Interviewer: How does a small helical protein hold on to a surface of strands and loops where hydrophobic side chains sit among charged ones? Our target is oxidized purine nucleoside triphosphate hydrolase from Sciaridae.

The target sequence is MESKPKKLFTLVFVYDDHKRRLLLGLKKRGFGSGKYNGFGGKVEANESIKNAAIRELSEECGLNVRETAVELGDGCDDNGLTFSGINFFNFVDNPIVFEVHIFKVAYSNVKGIVTESDEMRPQWFGYDEIPYDQMWPDDRHWFPSLFKKDVTFTGCYVFESIETDILLEKDLREEKRL

The starting minibinder is LSGLPEEERKRVRRAILRAVKKVLSPILYAFLAEYRRRNPGKREEGSDATELDEEEFAFYEMLMDIAEAVKKELDKL

Here is the predicted structure of the unmutated complex.
Amino acid sequence: MESKPKKLFTLVFVYDDHKRRLLLGLKKRGFGSGKYNGFGGKVEANESIKNAAIRELSEECGLNVRETAVELGDGCDDNGLTFSGINFFNFVDNPIVFEVHIFKVAYSNVKGIVTESDEMRPQWFGYDEIPYDQMWPDDRHWFPSLFKKDVTFTGCYVFESIETDILLEKDLREEKRL
Amino acid sequence: LSGLPEEERKRVRRAILRAVKKVLSPILYAFLAEYRRRNPGKREEGSDATELDEEEFAFYEMLMDIAEAVKKELDKL
């Protein structure tokens, strides 16, 4: 087999440019517990990647993407649910690759009340206060690309072990959004 | 592991767990080969063969649970 098998995941970041803040969640249990992250999870059978992102955002923090924002994504100026990039995570001691599809959406394009779930404790962070030291170590490398409106990115990251957060290799490429 | 200094006990436990994890890849690959051979019509035409379906991923998760259980037992030694 030329490459490891993979599983698809989503990750959604809710930003609020008016107040210059980003919504993250403290993972309460399971893989990555104790770290801040965006909201996401596994892509399920017969579910599009975009729909998985929408579903997981609602389940993990109570926010629902407005229907108009789902259809308007990918535009630089519409602030809808926007595909931002793909990160591939490889762990040396793990037989599969995690393929994470990353989205962002403006807070003005979601509805509902930010709500703590069993998986995540949401918290707003100012753009200059992103808690990188309490996040996976790759995040500081691709977050600048996430905040750009005119690019998508592809990241490849190799971690020593699924049980540690030791980053061995990193690669990031940007492409201009069409 | 009685009779070893604590640092040597930790080293032995890590070595055992690493050996267990080394067999996870071939076990997963054997399952994937057999499962896909027995279920050729379940994958959509043109789908990415490297992508795990839900049952394949559930088997992977079971292997990870086994590795975690081994780690928990090793930590008692």
């Amino acid at each position: 087999m030329e490459s490891k098998p993979k599983k698809l995941f989503t990750l959604v970041f809710v930003y609020d440019d008016h107040k210059r803040r980003l919504l993250l969640g403290l993972k309460k249990r399971g893989f990555g517990s104790g770290k801040y992250n965006g909201f996401g999870g596994k892509v399920e059978a017969n579910e599009s990647i975009k729909n998985a992102a929408i579903r997981e955002l609602s389940e993990e923090c109570g926010l629902n993407v407005r229907e108009t924002a789902v259809e308007l994504g990918d535009g630089c100026d519409d602030n809808g649910l926007t595909f931002s990039g793909i990160n591939f995570f490889n762990f040396v001691d793990n037989p599969i690759v995690f393929e994470v599809h990353i989205f962002k959406v403006a807070y003005s394009n979601v509805k509902g009340i930010v709500t703590e779930s069993d998986e995540m404790r949401p918290q707003w962070f100012g753009y200059d206060e992103i808690p990188y030291d309490q996040m996976w170590p790759d995040d500081r490398h691709w977050f600048p690309s996430l905040f750009k409106k005119d690019v998508t990115f592809t990241g490849c990251y190799v971690f020593e072990s699924i049980e540690t957060d030791i980053l061995l290799e990193k690669d990031l490429r940007e492409e201009k959004r069409l | 592991l009685s009779g070893l200094p604590e640092e040597e006990r930790k080293r032995v436990r890590r070595a055992i767990l690493r050996a267990v994890k080394k067999v996870l890849s071939p076990i997963l690959y054997a399952f994937l080969a057999e499962y896909r051979r027995r279920n050729p019509g379940k994958r959509e035409e043109g789908s990415d063969a490297t992508e795990l379906d839900e049952e394949e991923f559930a088997f992977y998760e079971m292997l990870m649970d086994i590795a975690e259980a081994v780690k928990k037992e090793l930590d008692k030694l």

Designer: It has to cover the oily groups while giving the polar ones suitable partners. Every structure and change in binding we discuss is predicted, not measured. All mutations are in the binder, and each round is compared with the parent sequence, the best design so far.

Interviewer: Is binding preserved, improved or reduced following P26K?

Designer: Improved, the prediction says. Neither residue steadily contacts the target, but the binder's S25 and Y29 gain packing against target P95. Proline disrupts helical hydrogen bonding, so replacing it may let helix 1 settle closer. P26K joins the parent sequence.

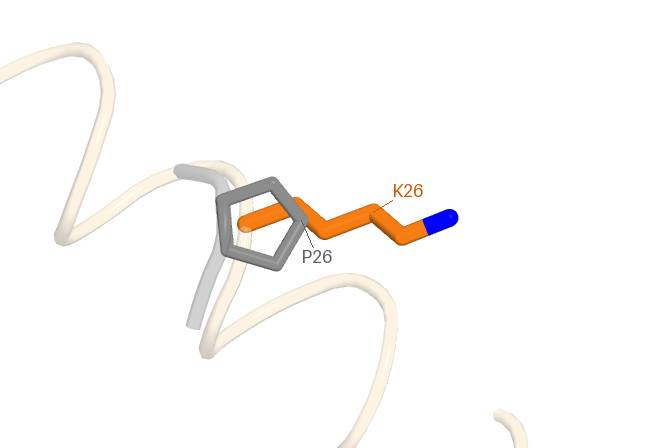
P26K, with no target residue close enough to draw; close-ups show old side chains gray, new ones orange and target residues blue. Here and below, any dashes link polar atoms that lie close in one sampled model; the text follows the consensus of the predictions, so the two can differ.

Interviewer: Does K21Y leave the target bound more firmly?

Designer: No, far less firmly in the model. K21, in helix 1, forms salt bridges with target D93 and E163. Tyrosine cannot supply that charge, which may be why no reliable bound arrangement emerges.

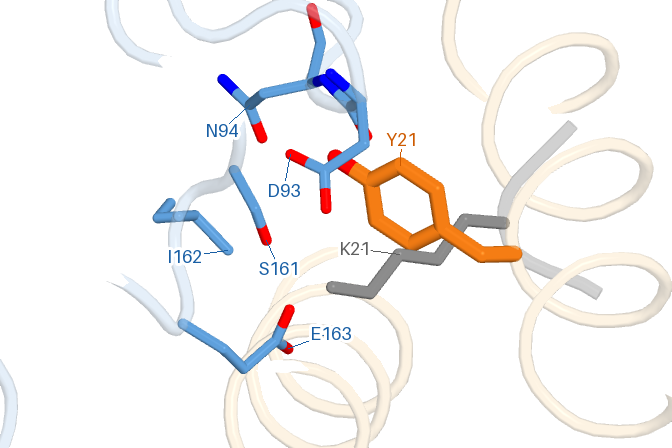
K21Y overlaid on the parent pose, near target D93 and E163.

Interviewer: Should S25Y/D48N bind worse than the parent sequence?

Designer: Yes, it is predicted to. Y25 extends its packing from target P95 to D93 and N94 and hydrogen-bonds to the D93 backbone, but binder K21 stops packing there. In the binder's loop, neutral N48 gives up the salt bridge to target K6. Either mutation could be responsible.

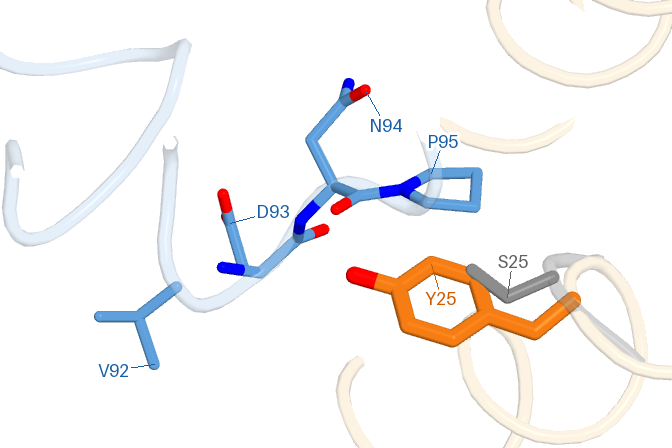
S25Y beside target D93, N94 and P95.

Interviewer: Estimate whether L28F improves, impairs or maintains binding.

Designer: It likely maintains predicted binding. Leucine in helix 1 rests against target P95, and phenylalanine also reaches I96. Both suit this nonpolar patch, but the extra reach brings no clear benefit, so leucine stays.

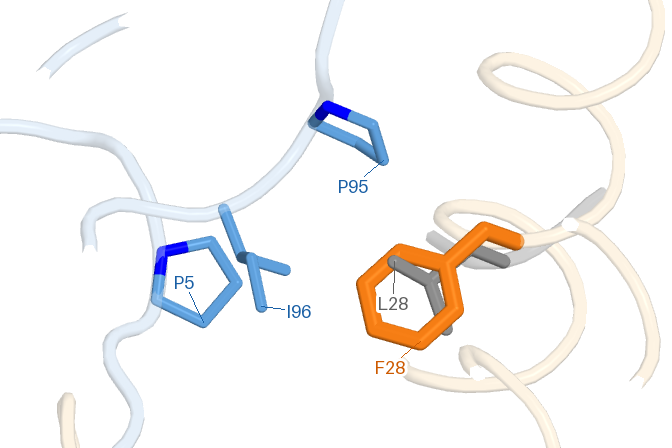
L28F beside target P5, P95 and I96.

Interviewer: Does T50S make this a weaker binder?

Designer: Not weaker, just equivalent in the prediction. This loop residue pairs its backbone with that of target K6, which serine does equally well. The parent sequence is unchanged.

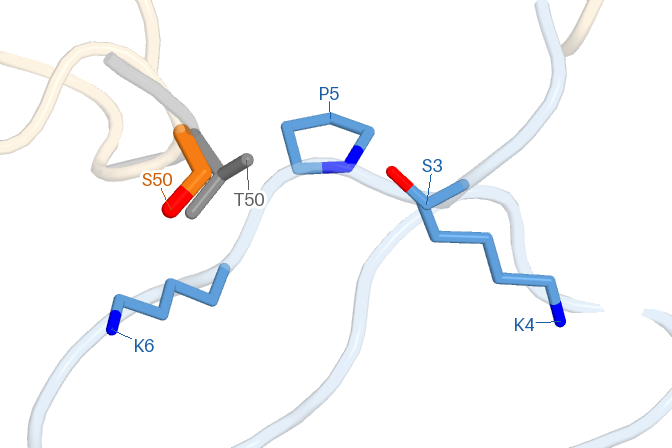
T50S near target K4, P5 and K6.

Interviewer: Would S47V/F57W strengthen the grip?

Designer: No, the modelled grip weakens greatly, leaving no trustworthy pose. S47, in the loop, has no steady contact, while F57 in helix 3 lies against target K7, K42 and I96. Tryptophan may be too bulky there, though valine could also disturb the loop.

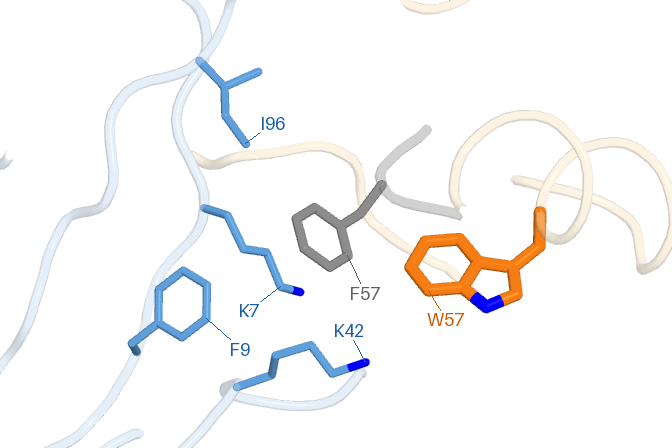
F57W overlaid on the parent pose, near target K7, K42 and I96.

Interviewer: What about Y60W/E61V: is binding preserved, improved or reduced?

Designer: Predicted binding is reduced. In helix 3, W60 keeps the hydrogen bond to target N94 and trades P95 for F98 and I162, while V61 loses the salt bridge to target K42. Binder M64 gains packing on target N94, but L28, Y29 and L32 each lose contact of some kind. The lost charge, a shifted fit or both could explain it.

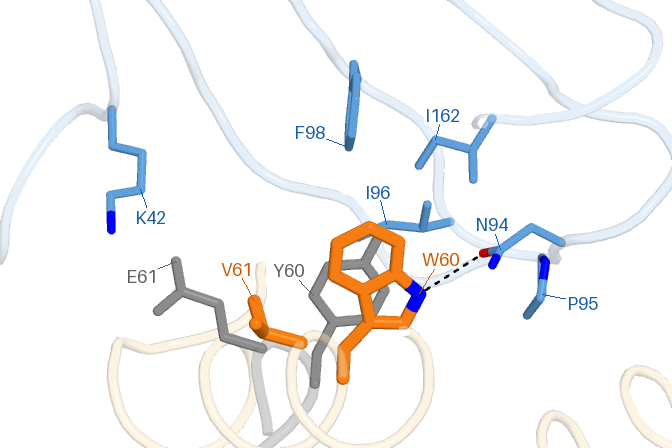
Y60W/E61V near target K42, N94, F98 and I162.

Interviewer: I'm curious whether K21H holds the target more firmly.

Designer: No, much less firmly by prediction, with no dependable pose. Histidine is shorter than lysine and mostly uncharged at neutral pH, so it probably cannot bridge target D93 and E163.

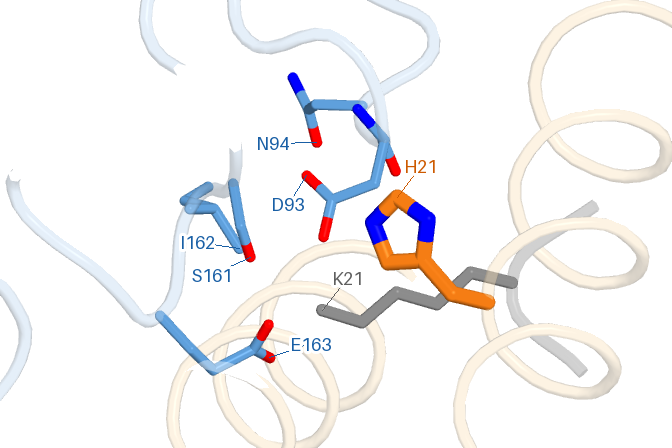
K21H overlaid on the parent pose, near target D93 and E163.

Interviewer: In deciding what to keep, should we expect K21D/Y29N to bind worse?

Designer: Yes, far worse, and the model cannot place it confidently. Aspartate would bring negative charge to the target's acidic pair. Asparagine removes the helix 1 tyrosine that packs against target P5 and P95 and hydrogen-bonds to the P95 backbone. This round cannot separate the effects.

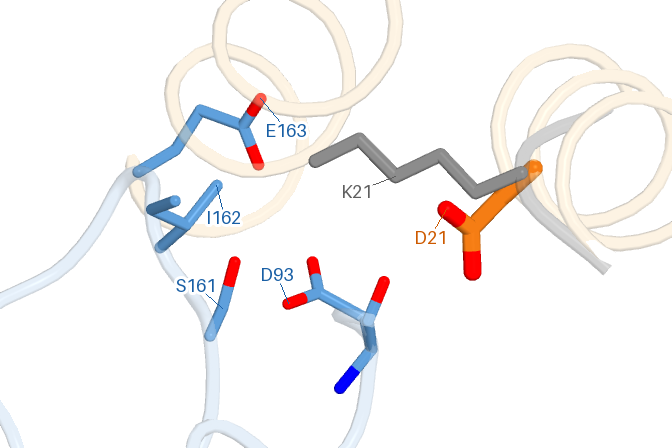
K21D overlaid on the parent pose, near target D93 and E163.

Interviewer: What is your estimate for T50S/E51I?

Designer: It likely improves predicted binding. S50 keeps its backbone pairing with target K6 and adds a hydrogen bond to that residue. I51 packs against target K6 and L8 as glutamate did, but presumably suits leucine and the lysine's hydrocarbon stem better. T50S alone changes little, which points to E51I or the combination. Both join the parent sequence.

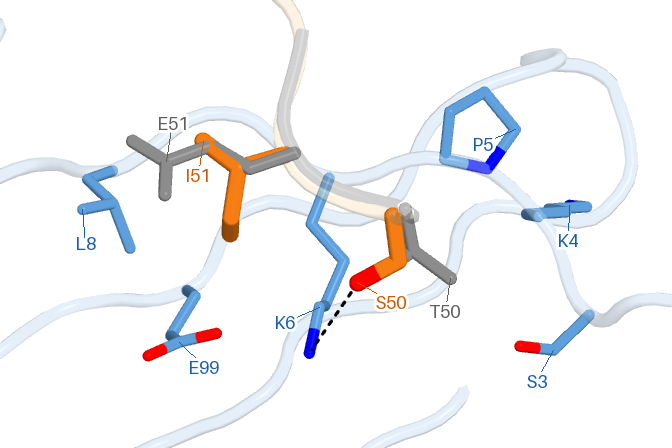
T50S/E51I beside target K6, L8 and E99.

Interviewer: Does L28F/E45P make a weaker binder?

Designer: No, computed binding is about equivalent. F28 again adds target I96, and loop position 45 has no steady contact either way. Binder L52 gains packing on target K6, Y29 loses target P5, and E68 no longer sits close to the like-charged target E163. Neither mutation is kept.

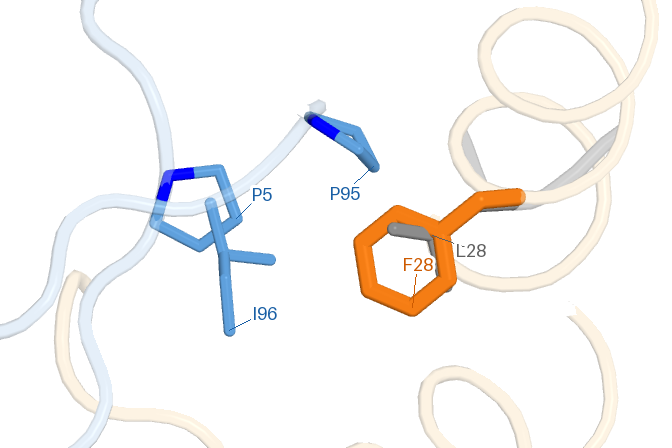
L28F beside target P5, P95 and I96.

Interviewer: Would K21Y strengthen the grip of this updated parent?

Designer: No, it sharply weakens the predicted grip, again without a credible pose. The revised loop apparently cannot make up for the salt bridges to target D93 and E163.

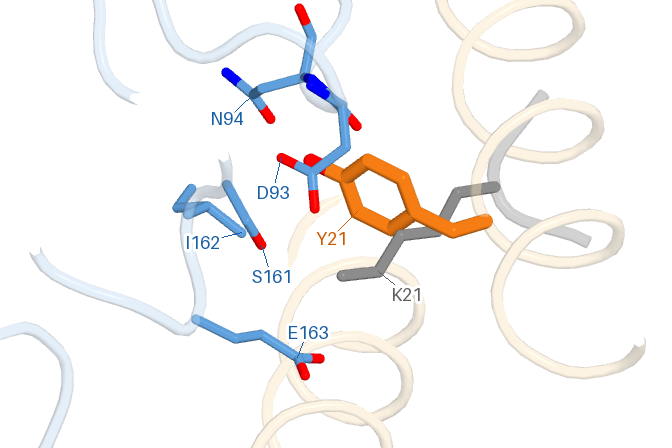
K21Y overlaid on the parent pose, near target D93, N94 and E163.

Interviewer: Is binding preserved, improved or reduced with L28F alone now?

Designer: Preserved, in the model. The ring spans target P95 and I96, and binder L52 picks up target K6, but without clear gain, so it is not adopted.

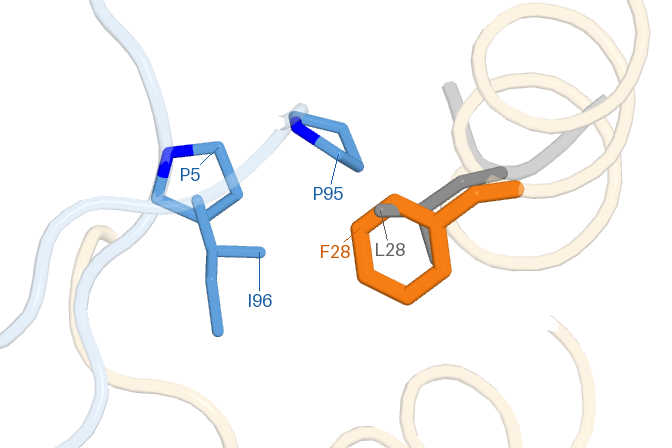
L28F next to target P95 and I96.

Interviewer: Does S2A leave the target more firmly bound?

Designer: No, just as firmly, as computed. Neither residue at the binder's N-terminal end steadily contacts the target. Binder I51 loses its packing on target K6 without evident cost. Serine stays.

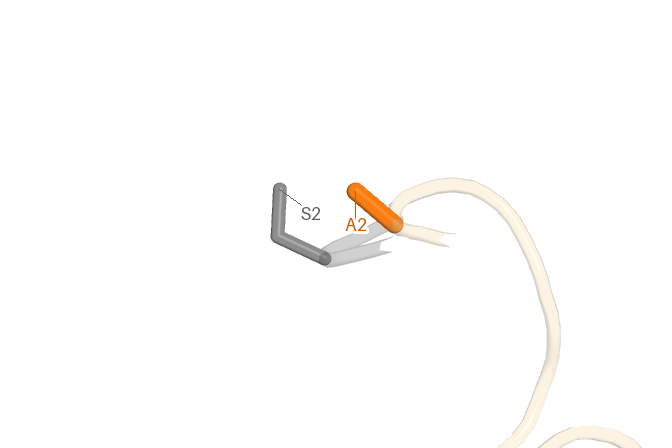
S2A, with no target residue close enough to draw.

Interviewer: Should L28F/G41D bind worse than the parent sequence?

Designer: No, about the same is expected. F28 once more reaches target I96 and binder L52 gains target K6, while position 41 in helix 2 makes no lasting contact before or after. The parent sequence stands.

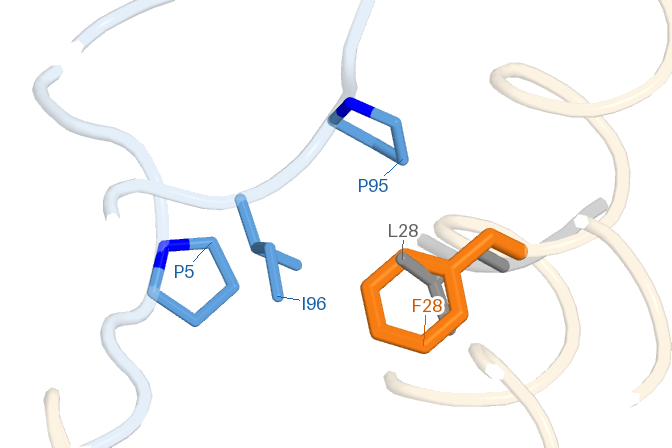
L28F near target P5, P95 and I96.

Interviewer: Would you estimate that F31W improves, impairs or maintains binding?

Designer: It likely maintains modelled binding. Neither ring engages the target steadily from this helix 1 position, although neighbouring L32 loses its packing on target P5. It is not carried forward.

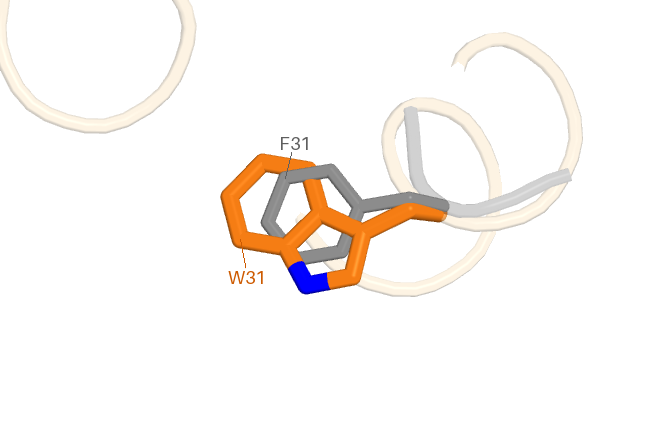
F31W, with no target residue close enough to draw.

Interviewer: Which design comes out best overall?

Designer: The one carrying P26K/T50S/E51I, with a confident interface and far better predicted binding than the start.

Its sequence is LSGLPEEERKRVRRAILRAVKKVLSKILYAFLAEYRRRNPGKREEGSDASILDEEEFAFYEMLMDIAEAVKKELDKL

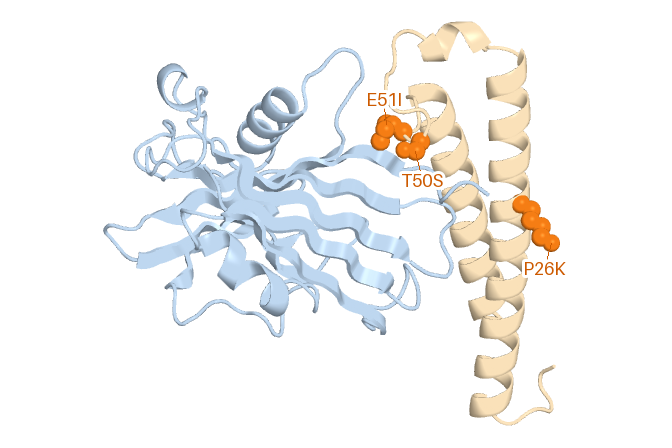
The final complex, target pale blue and binder pale orange, with P26K/T50S/E51I as orange spheres.

Interviewer: What does this target want from a binder?

Designer: The predictions favor a long, positively charged side chain at binder position 21, facing target D93 and E163. Tyrosine or histidine there is very costly. They favor an unbroken helix 1, without proline at 26, laying Y29, L32 and either leucine or phenylalanine at 28 across target P5 and P95. In the loop, they favor S50 and L52 pairing backbones with target K6, and a hydrophobic residue at 51 against target L8.

In helix 3, the best design keeps the aromatic F57 and Y60 on target I96, and the acidic E61 opposite target K42. Be wary of enlarging binder positions 25, 57 or 60, or removing the charge at 48 or 61, though each is tested only alongside another mutation. Above all, the predictions favor keeping salt bridges intact over simply adding bulk.